Side-chain changes in a minibinder against a DUF1932 domain-containing protein

The target is a DUF1932 domain-containing protein from Nostocales, possibly a single domain of it. The site considered here is formed mostly by helices, with a few loop residues.

Target sequence: MLDEELWNEVSTSQPALASILTRSIASMTPKAHRWIGEMEEIAETFKELGLSEHIFHGAADVYRLVEQTSLGKETSQECNRDRPLKDIIATLFQEDISNNL

Starting binder, a two-helix design of 67 residues: SRERLRRLLRRYRSIVTEVIFIAFSLQRESQGSGRPPGETPRRRREFLSSVAAFEAQIDALVRILER

In silico complex, binder last:
């Protein structure tokens, strides 16, 4: 479930970030499958340069979660870019629980 | 190469920020009893700290690429 208090705080103190999150998350779900490979490639680059790769492995895991949901299986044309952020997070949360049972 | 990596870095700030937000939003509550008082300031600090840590890693990579 979306943490309403966290979201309200981010929206108030970081309005540009909130705007980016609202738009990018609404349109990213059908693209999540593309990002898995890119995150793993960046992780390898960071590792080769002696930098921590862990955040990018975590990112790939999130994109794997998203691609397995009904939202991740949509085409970009099917994607409703006007979905409220809380509805998106609720769907991801519910389907993640179901996939782990 | 270095040019491909620079393009990726410009794209990655918003990508990783959205991933960190999704991960924090999907964090399963281990609630038998509800959320402790004061948790929202802690979650905000953790979220912003994660973004700052990512930005520091990007800055480190940029310094390496500029050597």
């Amino acid at each position: 479930m979306l943490d309403e208090e966290l979201w309200n705080e981010v929206s108030t103190s970081q309005p540009a970030l909130a705007s980016i999150l609202t738009r990018s998350i609404a349109s990213m779900t059908p693209k999540a499958h593309r990002w898995i490979g890119e995150m793993e490639e960046i992780a390898e680059t960071f590792k080769e340069l002696g930098l921590s790769e862990h955040i990018f492995h975590g990112a790939a895991d999130v994109y794997r979660l998203v691609e397995q949901t009904s939202l991740g299986k949509e085409t970009s044309q099917e994607c409703n870019r006007d979905r409220p952020l809380k509805d998106i997070i609720a769907t991801l949360f519910q389907e993640d629980i179901s996939n782990n049972l | 190469s270095r040019e491909r990596l620079r393009r990726l870095l410009r794209r990655y700030r918003s990508i990783v920020t959205e991933v960190i937000f999704i991960a924090f939003s999907l964090q399963r509550e281990s609630q038998g009893s509800g959320r402790p008082p004061g948790e929202t300031p802690r979650r905000r600090r953790e979220f912003l700290s994660s973004v700052a840590a990512f930005e520091a890693q990007i800055d480190a990579l940029v310094r390496i690429l500029e050597r």

All structures and binding effects below, however reasonable they seem, come from calculation and not from measurement. Each variant is built on and compared with the reference, the best design so far. Mutations are always in the binder.

1. F54M and I64V, both in helix 2, leave predicted binding about the same. Neither this variant nor the starting design can be placed reliably on the target, so the start remains the reference.

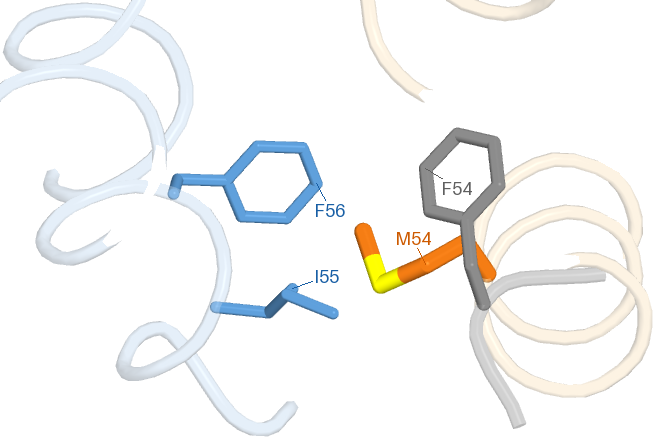
F54M near target I55 and F56, with the old side chain gray, the new one orange and target residues blue. These views use one predicted model apiece and draw its polar contacts as dashes; only those that persist from model to model count as bonds in the text.

2. R43N and I64V, in helix 2, are disfavored by the calculation. They remove a positive charge and shorten a nonpolar side chain, but without a dependable pose no contact explains the decline.

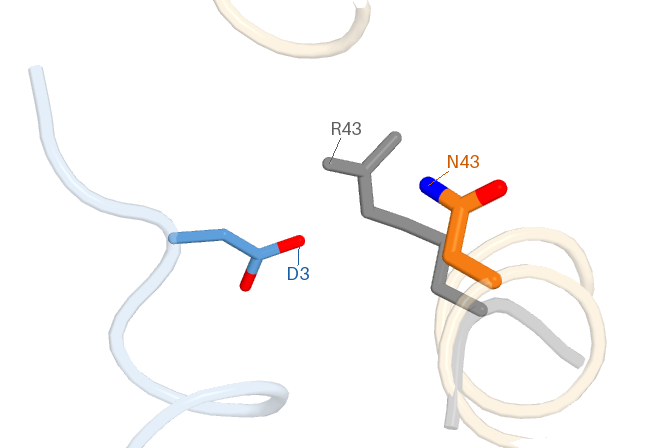
R43N, shown with target D3.

3. I22M and L26F in helix 1, with I58V in helix 2, are predicted to weaken binding. All three stay nonpolar while changing shape. The binder's position is still uncertain, leaving the cause unknown.

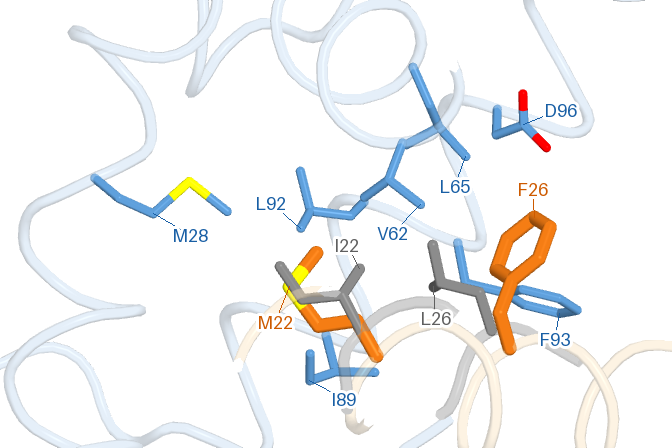
I22M and L26F with target M28, V62, L65, I89, L92, F93 and D96.

4. With I22T and A23Y in helix 1 and R43L in helix 2, the binder is less likely to bind, by the model. Again no trustworthy complex emerges to explain why, and the start is retained.

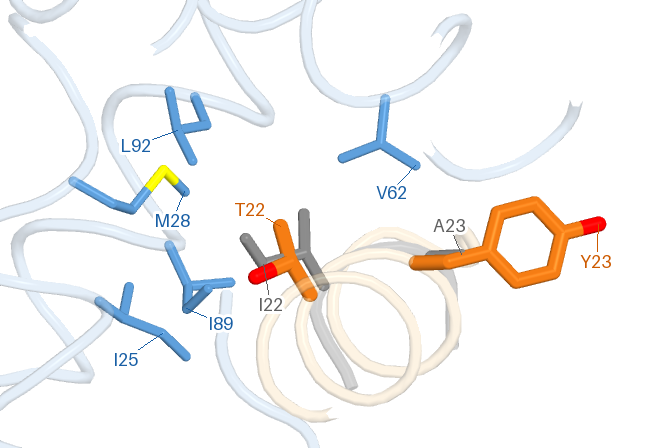
I22T and A23Y with target I25, M28, V62, I89 and L92.

5. V19A and S30R in helix 1, with S33Q in the loop, are favored by the calculation and give a new reference. A defined pose appears, with binder A19 against target A59, V62 and Y63, while the other two new residues make no lasting contact. Alanine may fit where branched valine crowds the helices, although the mutation is not tested alone.

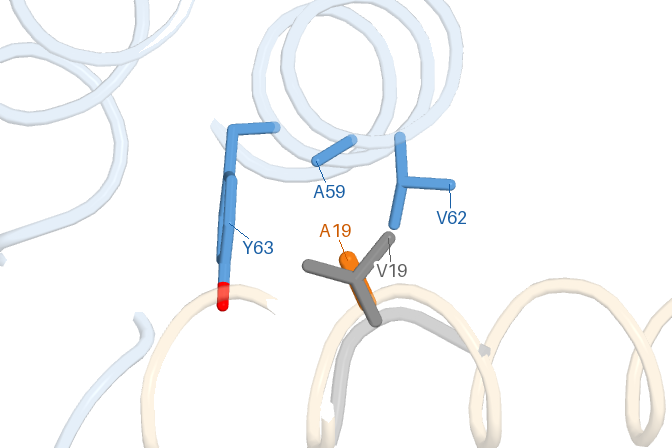
V19A with target A59, V62 and Y63.

6. Y12F in helix 1, with F47Y and S50H in helix 2, is predicted to weaken binding. In the reference, binder Y12 lies against target E38, M39 and I42, F47 meets target V10 and L17, and S50 grazes target I55. The variant has no settled pose, perhaps because a hydroxyl at position 47 suits nonpolar neighbors poorly.

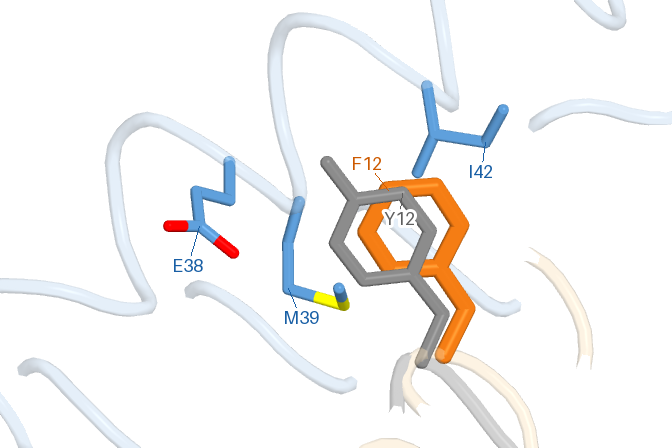
Y12F with target E38, M39 and I42.

7. The calculation disfavors V16T in helix 1 combined with V51F in helix 2. Binder V16 sits against target M39, I55 and F56, whereas V51 has no persistent partner. The pose becomes uncertain. Threonine resembles valine in shape, but burying its hydroxyl among these nonpolar residues may be costly.

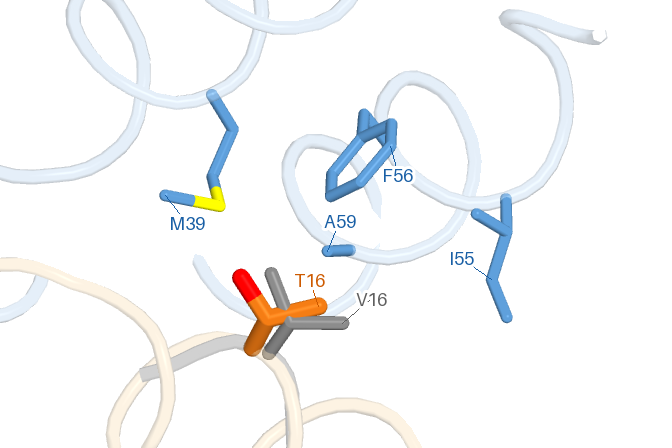
V16T with target M39, I55, F56 and A59.

8. L26E in helix 1 and A60W in helix 2 make binding less likely, by the model. Binder L26 rests on target L65, L92 and F93, and A60 on target L51. A charge in the first patch or a bulky ring at the second could account for the loss of a reliable pose.

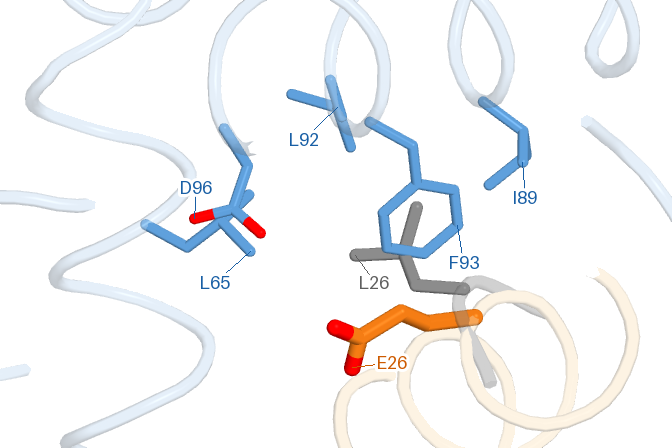
L26E with target L65, I89, L92, F93 and D96.

9. E18S in helix 1, with L48F and Q57I in helix 2, is disfavored by the calculation, and the pose is no longer well defined. In the reference, binder E18 hydrogen-bonds to target S24 and Y63 and lies along I25 and M28. Binder L48 brushes target Q14, and Q57 meets target F46. Serine is probably too short to reach both of glutamate's hydrogen-bond partners.

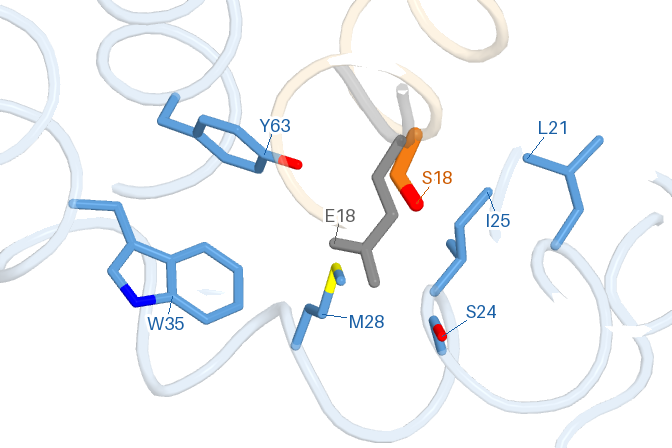
E18S with target L21, S24, I25, M28, W35 and Y63.

10. S14A in helix 1 and I64L in helix 2 make no appreciable difference to predicted binding. Position 14 stays clear of the target, while position 64 trades glancing contact with target L49 and L51 for firmer contact with L49. Both appear peripheral, and the reference stands.

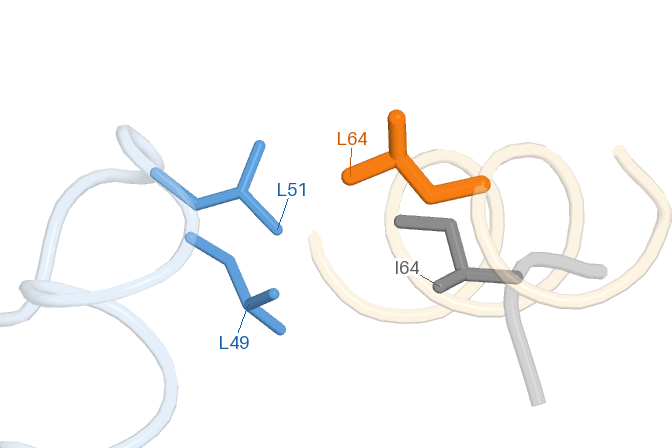
I64L with target L49 and L51.

11. L8R in helix 1, G34E in the loop and F54A in helix 2 are predicted to strengthen binding and are carried forward. Binder R8 just reaches target E38, a complementary charge, while E34 has no steady partner. Position 54 keeps target I55 but gives up F56, which binder I58 now contacts, and binder L48 settles against target Q14. Removing the ring may let helix 2 sit closer.

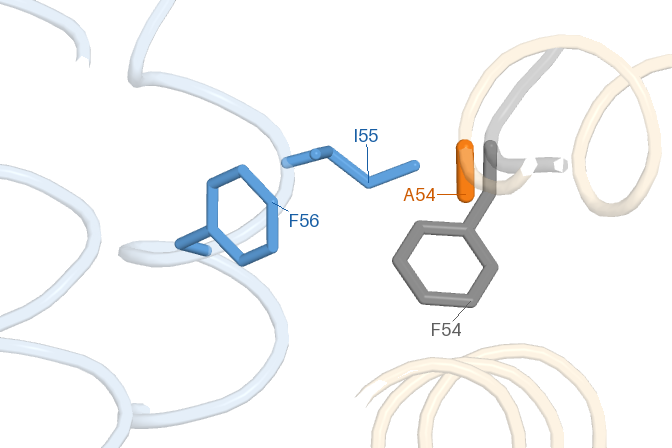
F54A with target I55 and F56.

12. Y12L in helix 1 and R44E in helix 2 yield a design more likely to bind, by the model, which becomes the reference. Position 12 loses its hydrogen bond to target E38, keeps M39 and I42, and adds F56. Position 44, previously touching only target E9, now also meets V10 and hydrogen-bonds to S13. These gains may outweigh the expected repulsion between binder E44 and target E9.

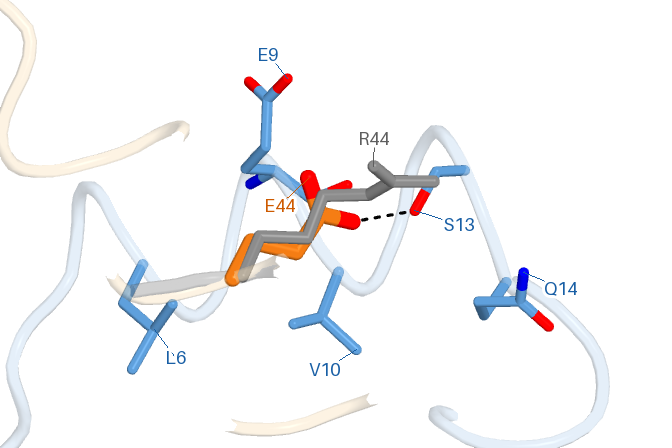
R44E with target L6, E9, V10, S13 and Q14.

13. R28T, E29F and R30K, all in helix 1, leave the calculated outcome essentially unchanged and are not kept. Position 28 still touches target D3. Binder F29 gains contact with target M1, L2 and F93, and K30 skims F93, so added contact does not necessarily improve the prediction.

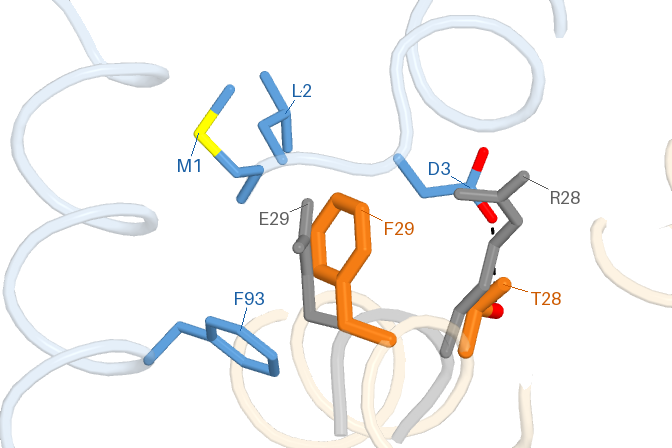
E29F and R28T with target M1, L2, D3 and F93.

14. R8Y and F21W in helix 1, with E44N and F47M in helix 2, are strongly disfavored by the calculation. In the reference, binder F21 nestles among target L2, W7, L21, I25 and L85, and F47 covers target V10 and L17. Binder R8 lies near target E38 and E41, and E44 bonds to target S13. No reliable pose survives, and with so many contacts disturbed the cause cannot be assigned.

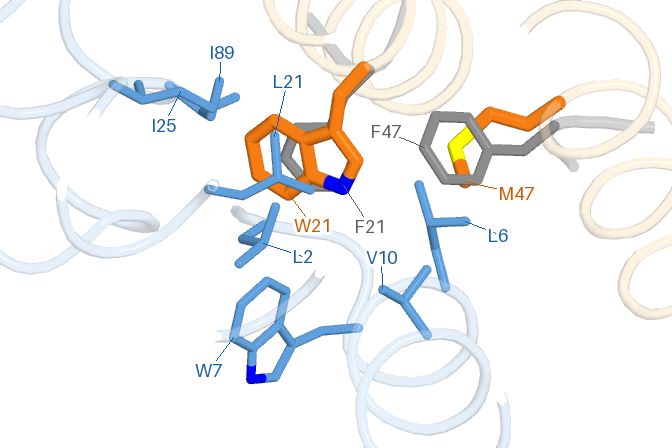
F21W and F47M with target L2, L6, W7, V10, L21, I25 and I89.

15. The calculation favors I15P and R28S in helix 1 with T40M in helix 2, making this the reference. Proline keeps target W35 and the backbone hydrogen bond to Y63 but loses M39, and position 28 leaves target D3. Binder M40 replaces a hydrogen bond to target E5 with packing along E4, E5, L6 and E9.

Helix 1 contacts also shift: binder L9 gains target I42 and F46, and L12 exchanges target F56 for W35, while R11 loses target W35 and V16 loses target I55. Proline often bends helices and may reseat this one, though methionine's wider reach could equally explain the gain.

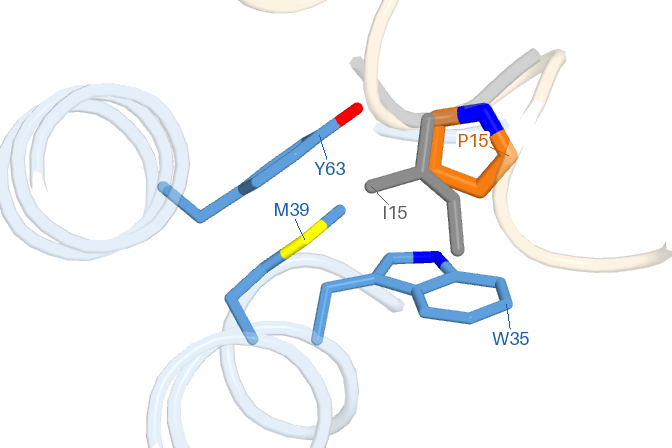
I15P with target W35, M39 and Y63.

16. R8V and F21W in helix 1, with F47M in helix 2, are predicted to weaken binding greatly. Position 8 trades salt bridges with target E38 and E41 for contact with I42, although binder R11 now pairs with target E38. Tryptophan keeps target W7 and L21 and gains I25 but loses L6 and L85. Methionine loses target L6, V10 and L17. F21W and F47M also occur in variant 14, suggesting that one or both fit poorly.

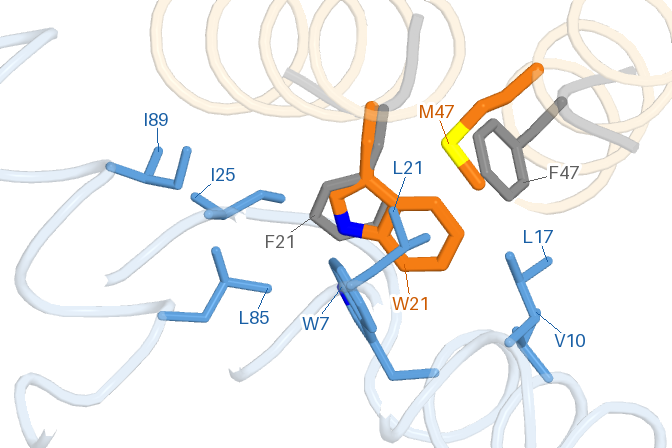
F21W and F47M with target W7, V10, L17, L21, I25, L85 and I89.

17. L12M and F21Y in helix 1, with V replacing R in R43V and L replacing A in A60L on helix 2, are predicted to strengthen binding and are retained. Binder M12 adds target E38 to W35, M39 and I42. Binder Y21 keeps target L6, L21 and L85 and exchanges W7 for I25 and I89. Position 43 still only grazes target L6, while L60 newly reaches target L51. Fuller packing at several places plausibly contributes.

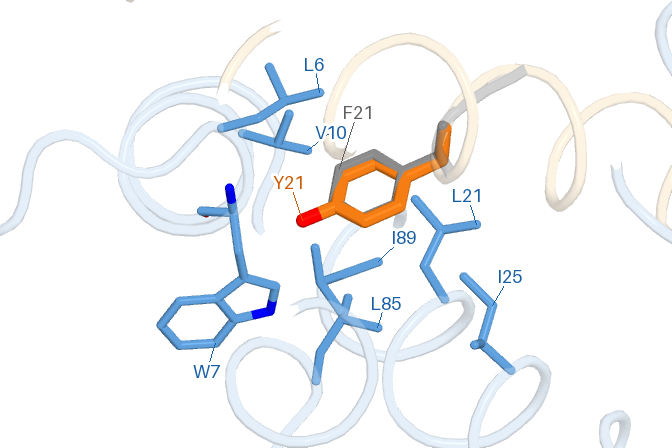
F21Y with target L6, W7, V10, L21, I25, L85 and I89.

18. L26Y and E29V in helix 1, with E44P in helix 2, make binding much less likely, by the model. Tyrosine keeps target L65, L92 and F93 and adds D96, but binder R30 loses F93 and its salt bridge to D96, and binder I22 loses target I25. Position 29 still touches target F93. Proline loses target V10 and the S13 hydrogen bond. Crowding at position 26 or distortion of helix 2 may be responsible.

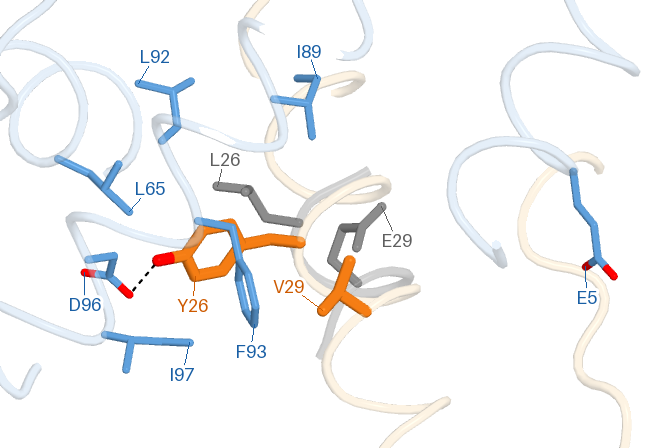
L26Y and E29V with target E5, L65, I89, L92, F93, D96 and I97.

The best design is variant 17, which accumulates the changes from variants 5, 11, 12 and 15. It has a well-defined modelled interface and is predicted to bind far better than the start.

Final sequence: SRERLRRRLRRMRSPVTEAIYIAFSLQSERQGQERPPGEMPRVEREFLSSVAAAEAQIDLLVRILER

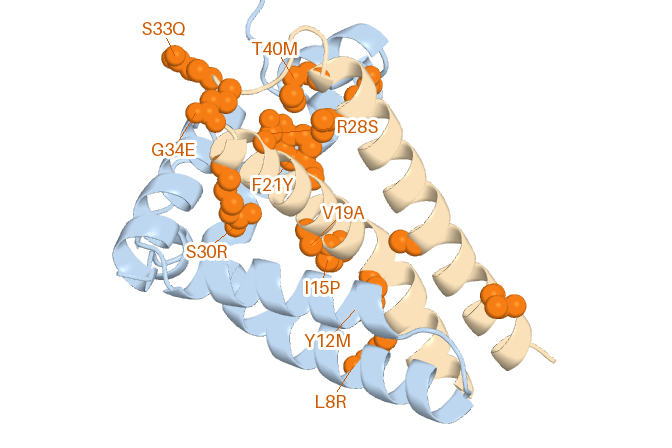
The final complex, with the target pale blue, the binder pale orange and side chains that differ from the start as orange spheres.

The predictions favor a largely nonpolar interface carried by binder helix 1. This means a small residue at 19 against target A59, V62 and Y63, proline at 15 by target W35, and aliphatic side chains at 9, 12, 16, 22 and 26. Position 21 suits phenylalanine or tyrosine near target L21 and L85. Helix 2 contributes F47 against target V10 and L17, M40 by target L6, and A54, I58 and L60 against target I55, F56 and L51, respectively.

Polar side chains are favored where they have partners: binder R8 with target E38 and E41, E18 with target S24 and Y63, R30 with target D96, and E44 with target S13. The calculations argue against threonine at 16, serine at 18, tryptophan at 21, charge or rings at 26, proline at 44 and replacing F47. Because every variant combines mutations, each of these preferences remains an inference.